Mutating a minibinder against protein-L-isoaspartate O-methyltransferase

The surface covered by this binder was a stretch of beta sheet bordered by helices and loops, with exposed leucine and phenylalanine side chains among charged neighbours. It belongs to protein-L-isoaspartate O-methyltransferase from an unclassified Candidatus Latescibacteria organism. All structures and effects on binding here were computed from predictions of the interface, not measured.

Target sequence: MRPFRGAGEYRVARDRMVREVAEEGIRDERVLAALAEVPRHLFADGALASRAYGAHPLPIGWGQTLSRPFTVARMTEALLLAGGERVLEIGTGSGYQAAVLARLGCHVFSVERIPELAQRARRLLDSIGAATILLRIGDGSDGWREFAPFDRILVTAGASGIPGPLRAQLGDPGILVAPVGDGEQEIVIVERRGGEERSQSIGPCRFVPFVRGPARGGGEKKRT

Starting binder, 93 residues: MEDEKEFYEFMKRMLMKLYKMVFKRYKRAMKKSKNNPEKQEIYKAAYKVAMRILMLLYRKLYYYFYFRYFYDDDDDRREEEDREEEEEEREEQ

Modelled complex:
Amino acid sequence: MRPFRGAGEYRVARDRMVREVAEEGIRDERVLAALAEVPRHLFADGALASRAYGAHPLPIGWGQTLSRPFTVARMTEALLLAGGERVLEIGTGSGYQAAVLARLGCHVFSVERIPELAQRARRLLDSIGAATILLRIGDGSDGWREFAPFDRILVTAGASGIPGPLRAQLGDPGILVAPVGDGEQEIVIVERRGGEERSQSIGPCRFVPFVRGPARGGGEKKRT
Amino acid sequence: MEDEKEFYEFMKRMLMKLYKMVFKRYKRAMKKSKNNPEKQEIYKAAYKVAMRILMLLYRKLYYYFYFRYFYDDDDDRREEEDREEEEEEREEQ
């Protein structure tokens, strides 16, 4: 697999970030290797690029965030990826999580409600050479029916429950990972195999709220 | 303009048919070769290449035509948003 453009920069800081993520409990070496090869600094606001490799989230405007590296790794590890999976991501955000999935050899379909974020993510993903990630502007609760079923579904915004269309679009076998809860959220894994589903929580989390409906075309303001 | 919109819709339908065919053929091939790891690796490699090509073609169609024919559908998105708000209000009752 060809390296992403920009992955040569900040190598020392990124390697330190990956070691810290591993020390926090991430064991999947393929996930750790993918984090080492994605130029996370490009997905942060330009003024925040030097802080991109810290253990904290960063604002990306429009009330959205670039999740902590550990959170990205934990959600990715929960998908149990082997490469080649068709993955639906709900909430493209900066595009960072989509780039991590693509680095792992996934076929990525990502939906972003906010047009300005989707367009920015498209430009970033193109600039690093992640051209095959498909982006759609739209309501994430509807999934992406044209390409269903998906082997994996990853939701990056918290809701009181998993939207019905997303469950309906999960393949068999399939794994869906989502933050669930109105106030206090937990990462929930739904695993489907042979027509049976099993779900479990893997602990607390904090994600931006899952907002239904399309965002209206917007002003130039960034929101924090 | 109408000819271009019809061409786009035709090409999109054809690409979606190819996606479904590639997926079905891959699944069938993997099932038939479950006891032959060497054939399975060949089919996985072929599937990977086919998916890459189809996703790049779909993206080309989407990106090239989206802002010419479908970006002006903001009114349709507003109508769907209003419908969803009404549904949310009913669910709150």

The binder's second helix supplied most of the starting interface. Its Met55 lay against the target's His107, Phe109 and Leu134, with Leu56, Tyr58 and Arg59 covering adjoining ground. From the first helix, Met16 and Tyr19 met the target's Phe147, while Lys12 formed a salt bridge with the target's Glu146.

Candidate 1. With E81Q, in the binder's third helix, predicted affinity roughly matched that of the starting design. Glu81 had only grazed the target's Arg216, and the glutamine found no lasting partner as the binder shifted. The negative charge apparently contributed little, and the mutation was not kept.

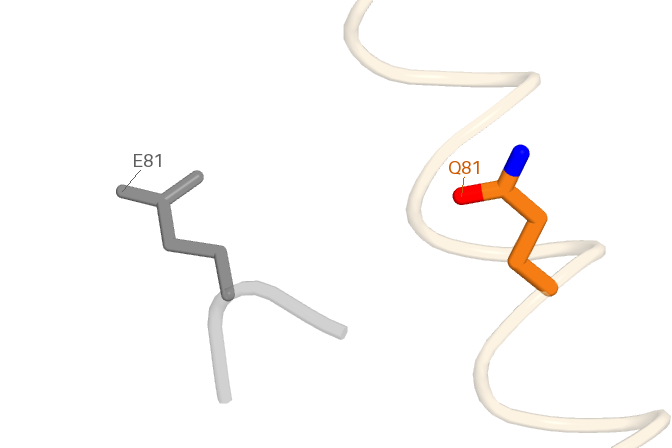
E81Q, with the old binder laid onto the new pose, the old side chain gray and the new one orange; target residues, blue in close-ups, are too distant to appear here. Only one of the repeated predictions is pictured each time, with dashes for its possible hydrogen bonds; some don't hold up in repeat predictions, and the text doesn't count them.

Candidate 2. The E81W variant was predicted to bind less strongly than the starting design. The light touch on the target's Arg216 gave way to a complex that could not be modelled reliably. A large aromatic ring may be ill suited to this highly charged stretch of the binder, so Glu81 stayed.

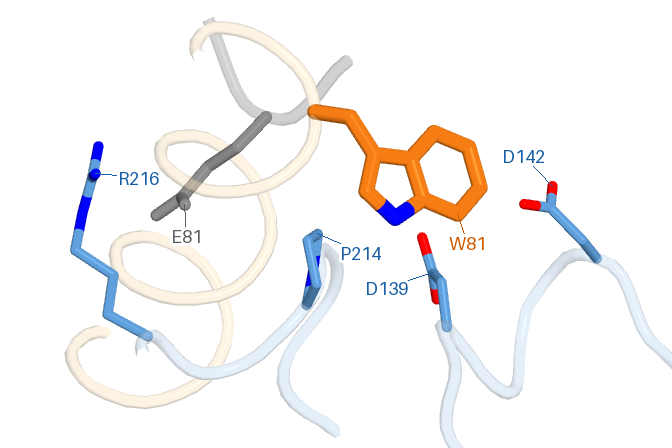
E81W laid onto the earlier design's pose, with the target's Asp139, Asp142, Pro214 and Arg216.

Candidate 3. Following Y47K in the second helix together with E81Q, the modelled complex was far less stable than the starting one, and its arrangement was uncertain. Tyr47 had lightly brushed the target's Gly84, Arg86 and His107. Because E81Q alone had made little difference, Y47K was the likelier cause, perhaps by placing a positive charge near Arg86. Both mutations were dropped.

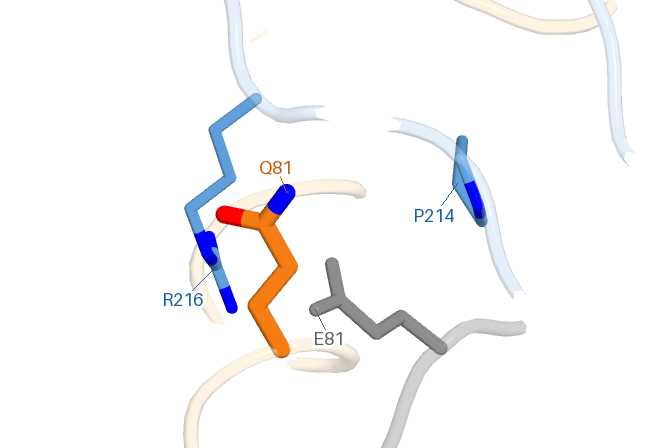
E81Q in the double variant, laid onto the earlier design's pose near the target's Pro214 and Arg216.

Candidate 4. Relative to the starting design, M55I made a poorer predicted binder and was set aside. Met55 had spanned the target's His107, Phe109 and Leu134, whereas the variant could not be placed with confidence. Isoleucine is also hydrophobic, but it is shorter and branches near the backbone, so it may have lacked the reach and flexibility to cover the sheet.

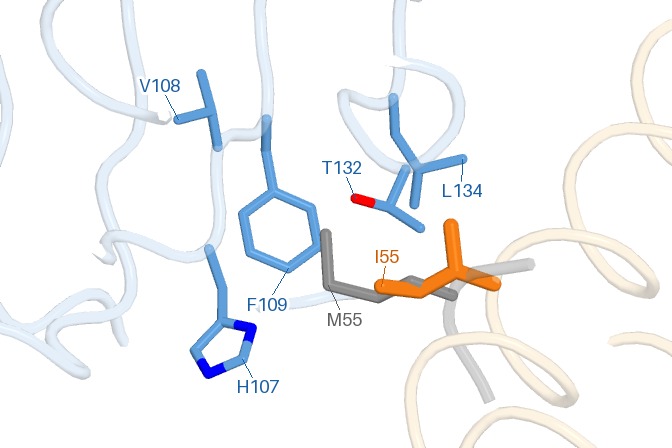
M55I beside the target's His107, Val108, Phe109, Thr132 and Leu134.

Candidate 5. With E81F on the binder, computed affinity decreased relative to the starting design, which remained the best design so far. The binder moved, and Phe81 made no steady contact to replace the faint one with the target's Arg216. Both aromatics tried here had now fared poorly, though the contacts did not show why.

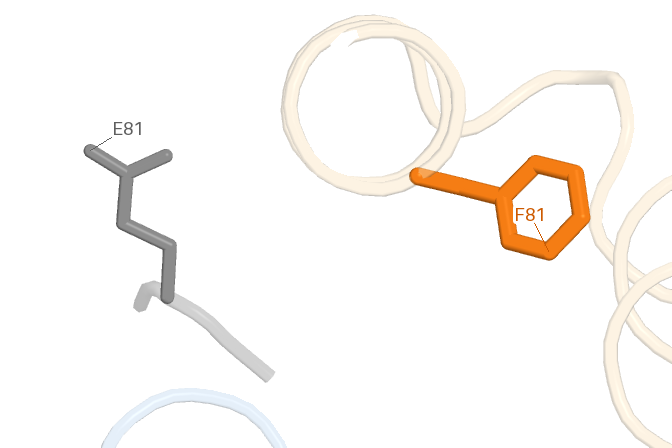
E81F, with the old binder laid onto the new pose and no target residue near enough to draw.

Candidate 6. The variant combining R52K in the second helix with R78V in the third was predicted to bind more strongly than the starting design, and both mutations were carried forward. Arg52 had rested against the target's Thr132, which the slimmer lysine only skimmed in a shifted pose. Binder position 78 had no steady partner before or after. Less bulk beside the target's loop may have let the helix settle differently, but this candidate alone could not separate the two mutations.

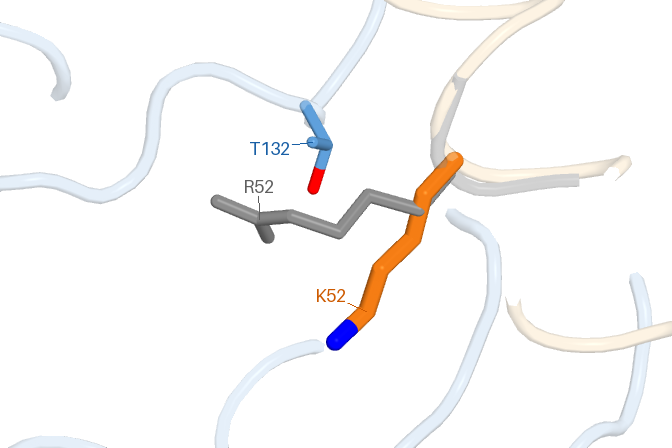
R52K next to the target's Thr132.

Candidate 7. Following the reversal V78R, the modelled complex was about as stable as that of the best design so far. Neither side chain engaged the target, although the pose moved and the binder's Tyr71 lost a hydrogen bond to the target's Gln119. This pointed to R52K as the main source of the previous gain. The design with Val78 was retained.

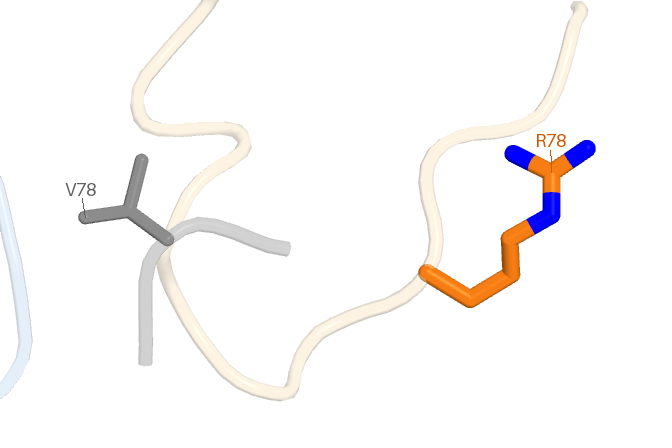
V78R, with the old binder laid onto the new pose and no target residue within drawing distance.

Candidate 8. Compared with the best design so far, L56F made a far poorer predicted binder and was discarded. Leu56, in the second helix, had nestled against Ala131 and Thr132 in a target loop, while the variant had no dependable placement. A rigid ring may have been too large for that spot.

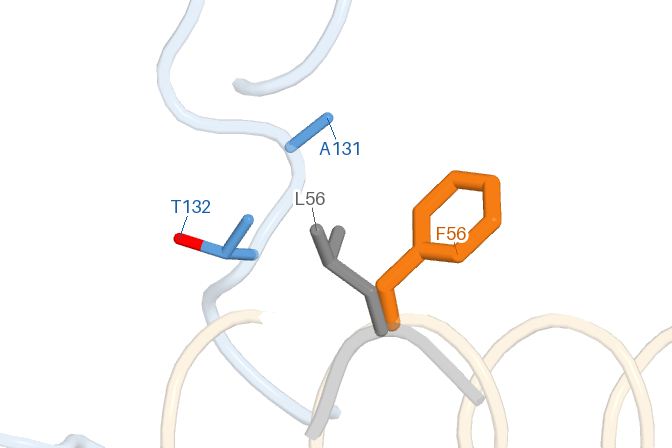
L56F with the target's Ala131 and Thr132.

Candidate 9. With L56M, predicted affinity fell far below that of the best design so far. The fit against the target's Ala131 and Thr132 again gave way to an uncertain complex. Methionine is flexible and close to leucine in volume, so bulk alone could not explain both results. The loop seemed to favor leucine's branched shape, and Leu56 stayed.

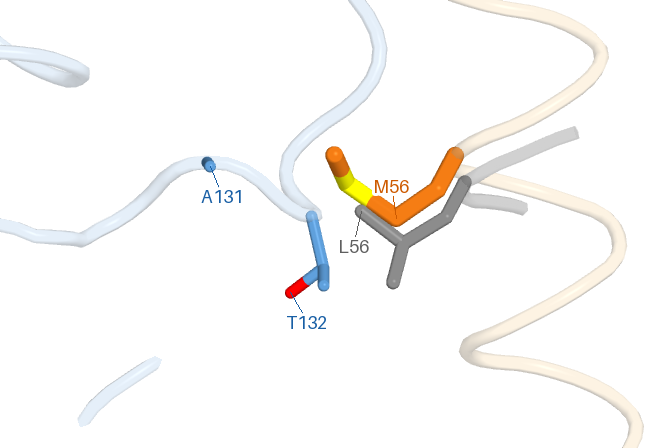
L56M with the target's Ala131 and Thr132.

Candidate 10. The R59F variant was expected to bind far less strongly than the best design so far and was not kept. The binder's Arg59 had formed a salt bridge with the target's Asp126, hydrogen-bonded to the backbone of Ala131, and lain against Leu134 and the like-charged Arg122. Phenylalanine can make neither polar interaction, which plausibly explains why no convincing bound arrangement emerged.

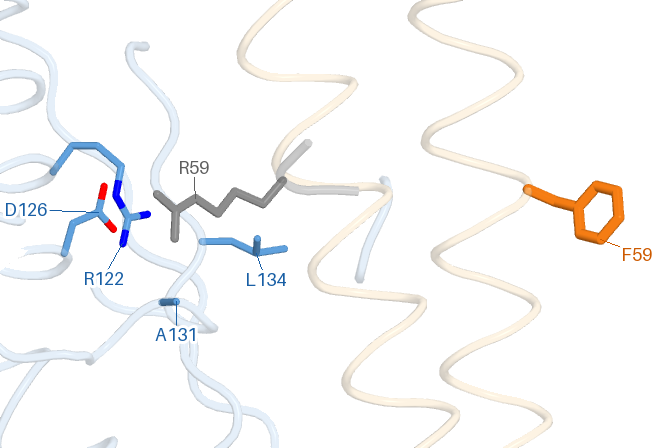
R59F laid onto the earlier design's pose, with the target's Arg122, Asp126, Ala131 and Leu134.

Candidate 11. Following Y58F in the second helix, the modelled complex was more stable, and this became the best design so far. Both rings sat against the target's Leu134 and Phe147. Tyr58's original hydrogen bond to the target's Glu146 had already disappeared, so removing the hydroxyl may have avoided burying an unpaired polar group. As the binder shifted, its Met55 gained contact with the target's Thr132 and its Tyr62 with Trp144, while its Arg59 and Tyr71 lost their hydrogen bonds to the target's Ala131 and Gln119.

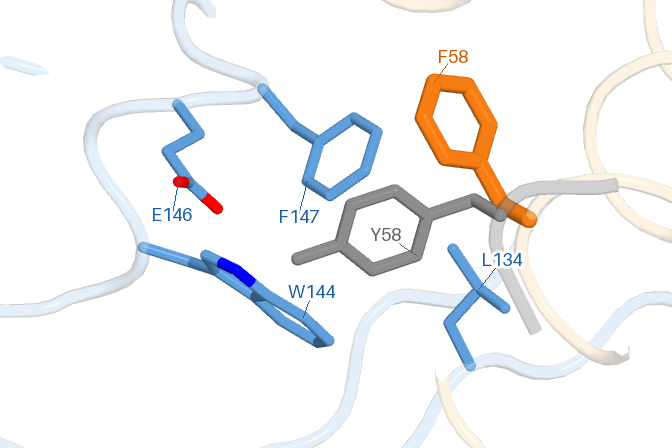
Y58F among the target's Leu134, Trp144, Glu146 and Phe147.

Candidate 12. Relative to the best design so far, Y63D in the second helix made a better predicted binder and was adopted. Tyr63 had initially leaned on the target's Arg122 but by now had no steady partner. Aspartate just reached that arginine, and its negative charge may have eased the repulsion between Arg122 and the binder's Arg59. Arg59 also recovered its hydrogen bond to the target's Ala131 backbone. Elsewhere, the binder's Tyr62 met the target's Phe147, and its Tyr71 parted from the target's Gln119.

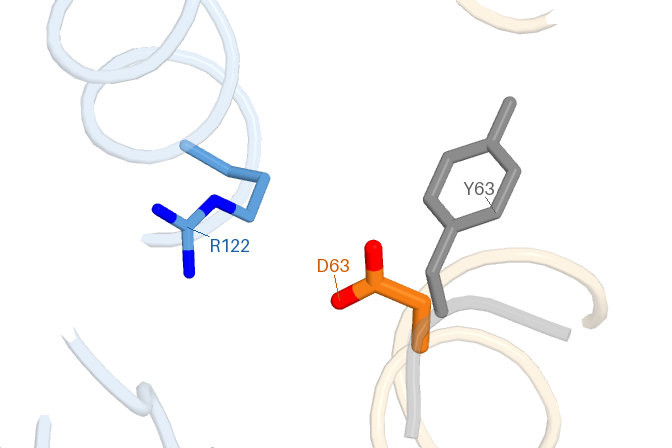
Y63D beside the target's Arg122.

Candidate 13. With F58I, computed affinity decreased relative to the best design so far, so Phe58 stayed. Isoleucine still touched the target's Leu134 and Phe147, but the pose changed and the binder's Phe67 came away from the target's Arg122. A flat ring probably filled this hydrophobic patch better than a smaller, branched side chain.

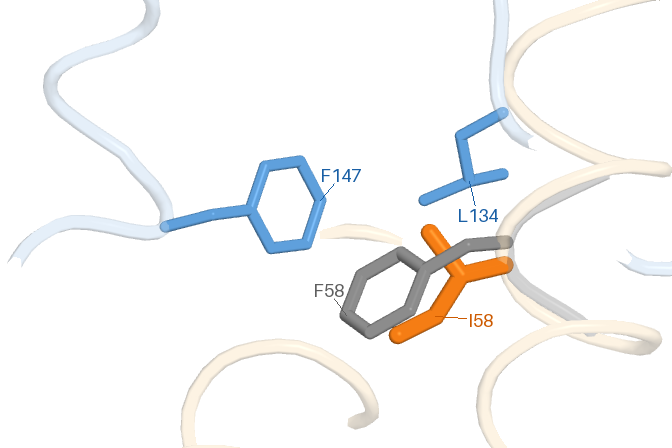
F58I with the target's Leu134 and Phe147.

Candidate 14. The F23I variant, altered in the first helix, was predicted to bind more strongly than the best design so far and replaced it. Like phenylalanine, isoleucine lay against the target's Arg86. The smaller side chain may have let the helix come closer, since the binder's Tyr19 now also reached Arg86. There were apparent costs: the binder's Lys27 approached that same positive charge, its Tyr62 left the target's Phe147, and its Phe67 left the target's Ala118 and Gln119.

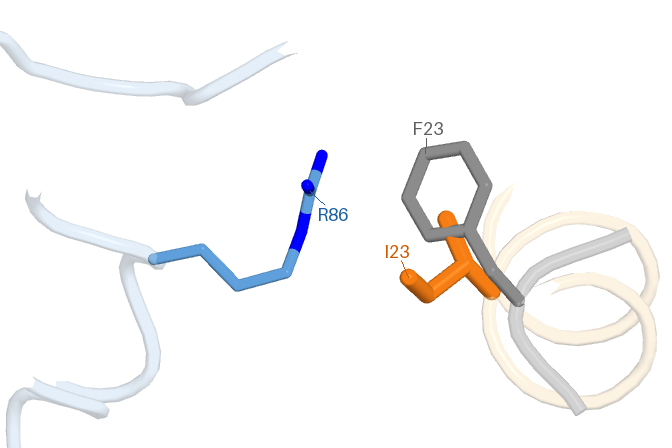
F23I next to the target's Arg86.

Candidate 15. Following Y62M in the second helix, the predicted complex was about as stable as that of the best design so far. Although the binder moved, methionine preserved the contact with the target's Trp144, suggesting that nonpolar surface mattered more here than a ring or hydroxyl. Tyr62 was retained.

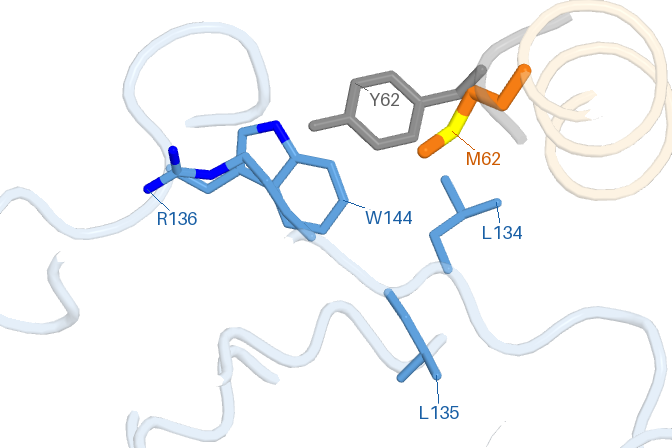
Y62M with the target's Leu134, Leu135, Arg136 and Trp144.

Candidate 16. Relative to the best design so far, M1N at the amino terminus and E38K in the second helix made a roughly equivalent predicted binder, and neither was kept. Neither position held a target contact before or after. A shift brought the binder's Tyr62 onto the target's Phe147 and its Phe67 onto Ala118 and Leu135, a reminder that added contacts need not improve a prediction.

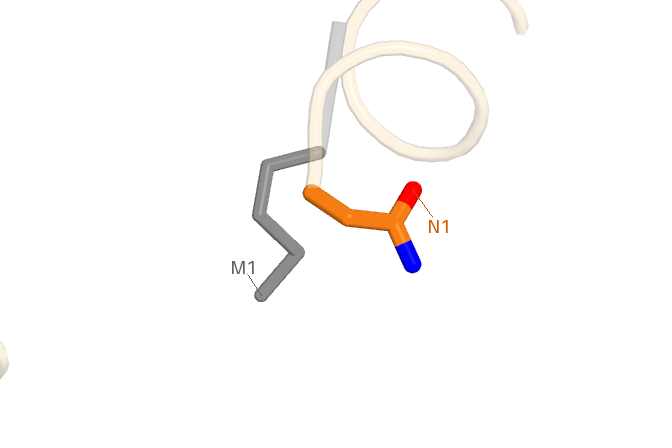
M1N, with no target residue close enough to be shown.

The best design overall was candidate 14, carrying F23I, R52K, Y58F, Y63D and R78V. It was predicted to bind far better than the starting design, and its interface was modelled with confidence.

Final binder: MEDEKEFYEFMKRMLMKLYKMVIKRYKRAMKKSKNNPEKQEIYKAAYKVAMKILMLLFRKLYDYFYFRYFYDDDDDRVEEEDREEEEEEREEQ

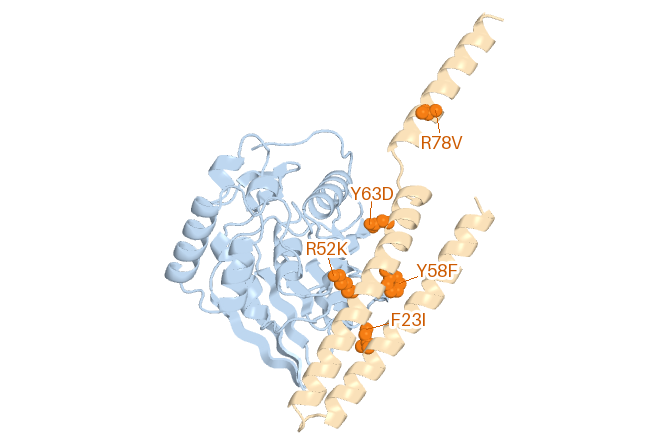
The whole final complex, with the target pale blue, the binder pale orange and the side chains that differ from the start as orange spheres.

For this target, the predictions favored a closely fitted hydrophobic face on the binder's second helix: flexible Met55 across the target's His107, Phe109 and Leu134, Leu56 against its Ala131 and Thr132, and a plain aromatic ring at binder position 58 over Leu134 and Phe147. Either tyrosine or methionine served at position 62, beside the target's Trp144. At the polar edge, they favored binder Arg59 reaching the target's Asp126 and Ala131 backbone, aspartate at 63 near the target's Arg122, and probably lysine over arginine at 52. On the first helix, they preferred isoleucine to phenylalanine at 23, against the target's Arg86. The binder's Lys12, Met16 and Tyr19 covered the target's Glu146 and Phe147, though no alternatives were tried.

The predictions argued against isoleucine at binder positions 55 and 58, phenylalanine or methionine at 56, phenylalanine at 59, aromatics at 81 and probably lysine at 47. On this surface, side-chain shape appeared to matter enough that even a swap between hydrophobic residues could be costly.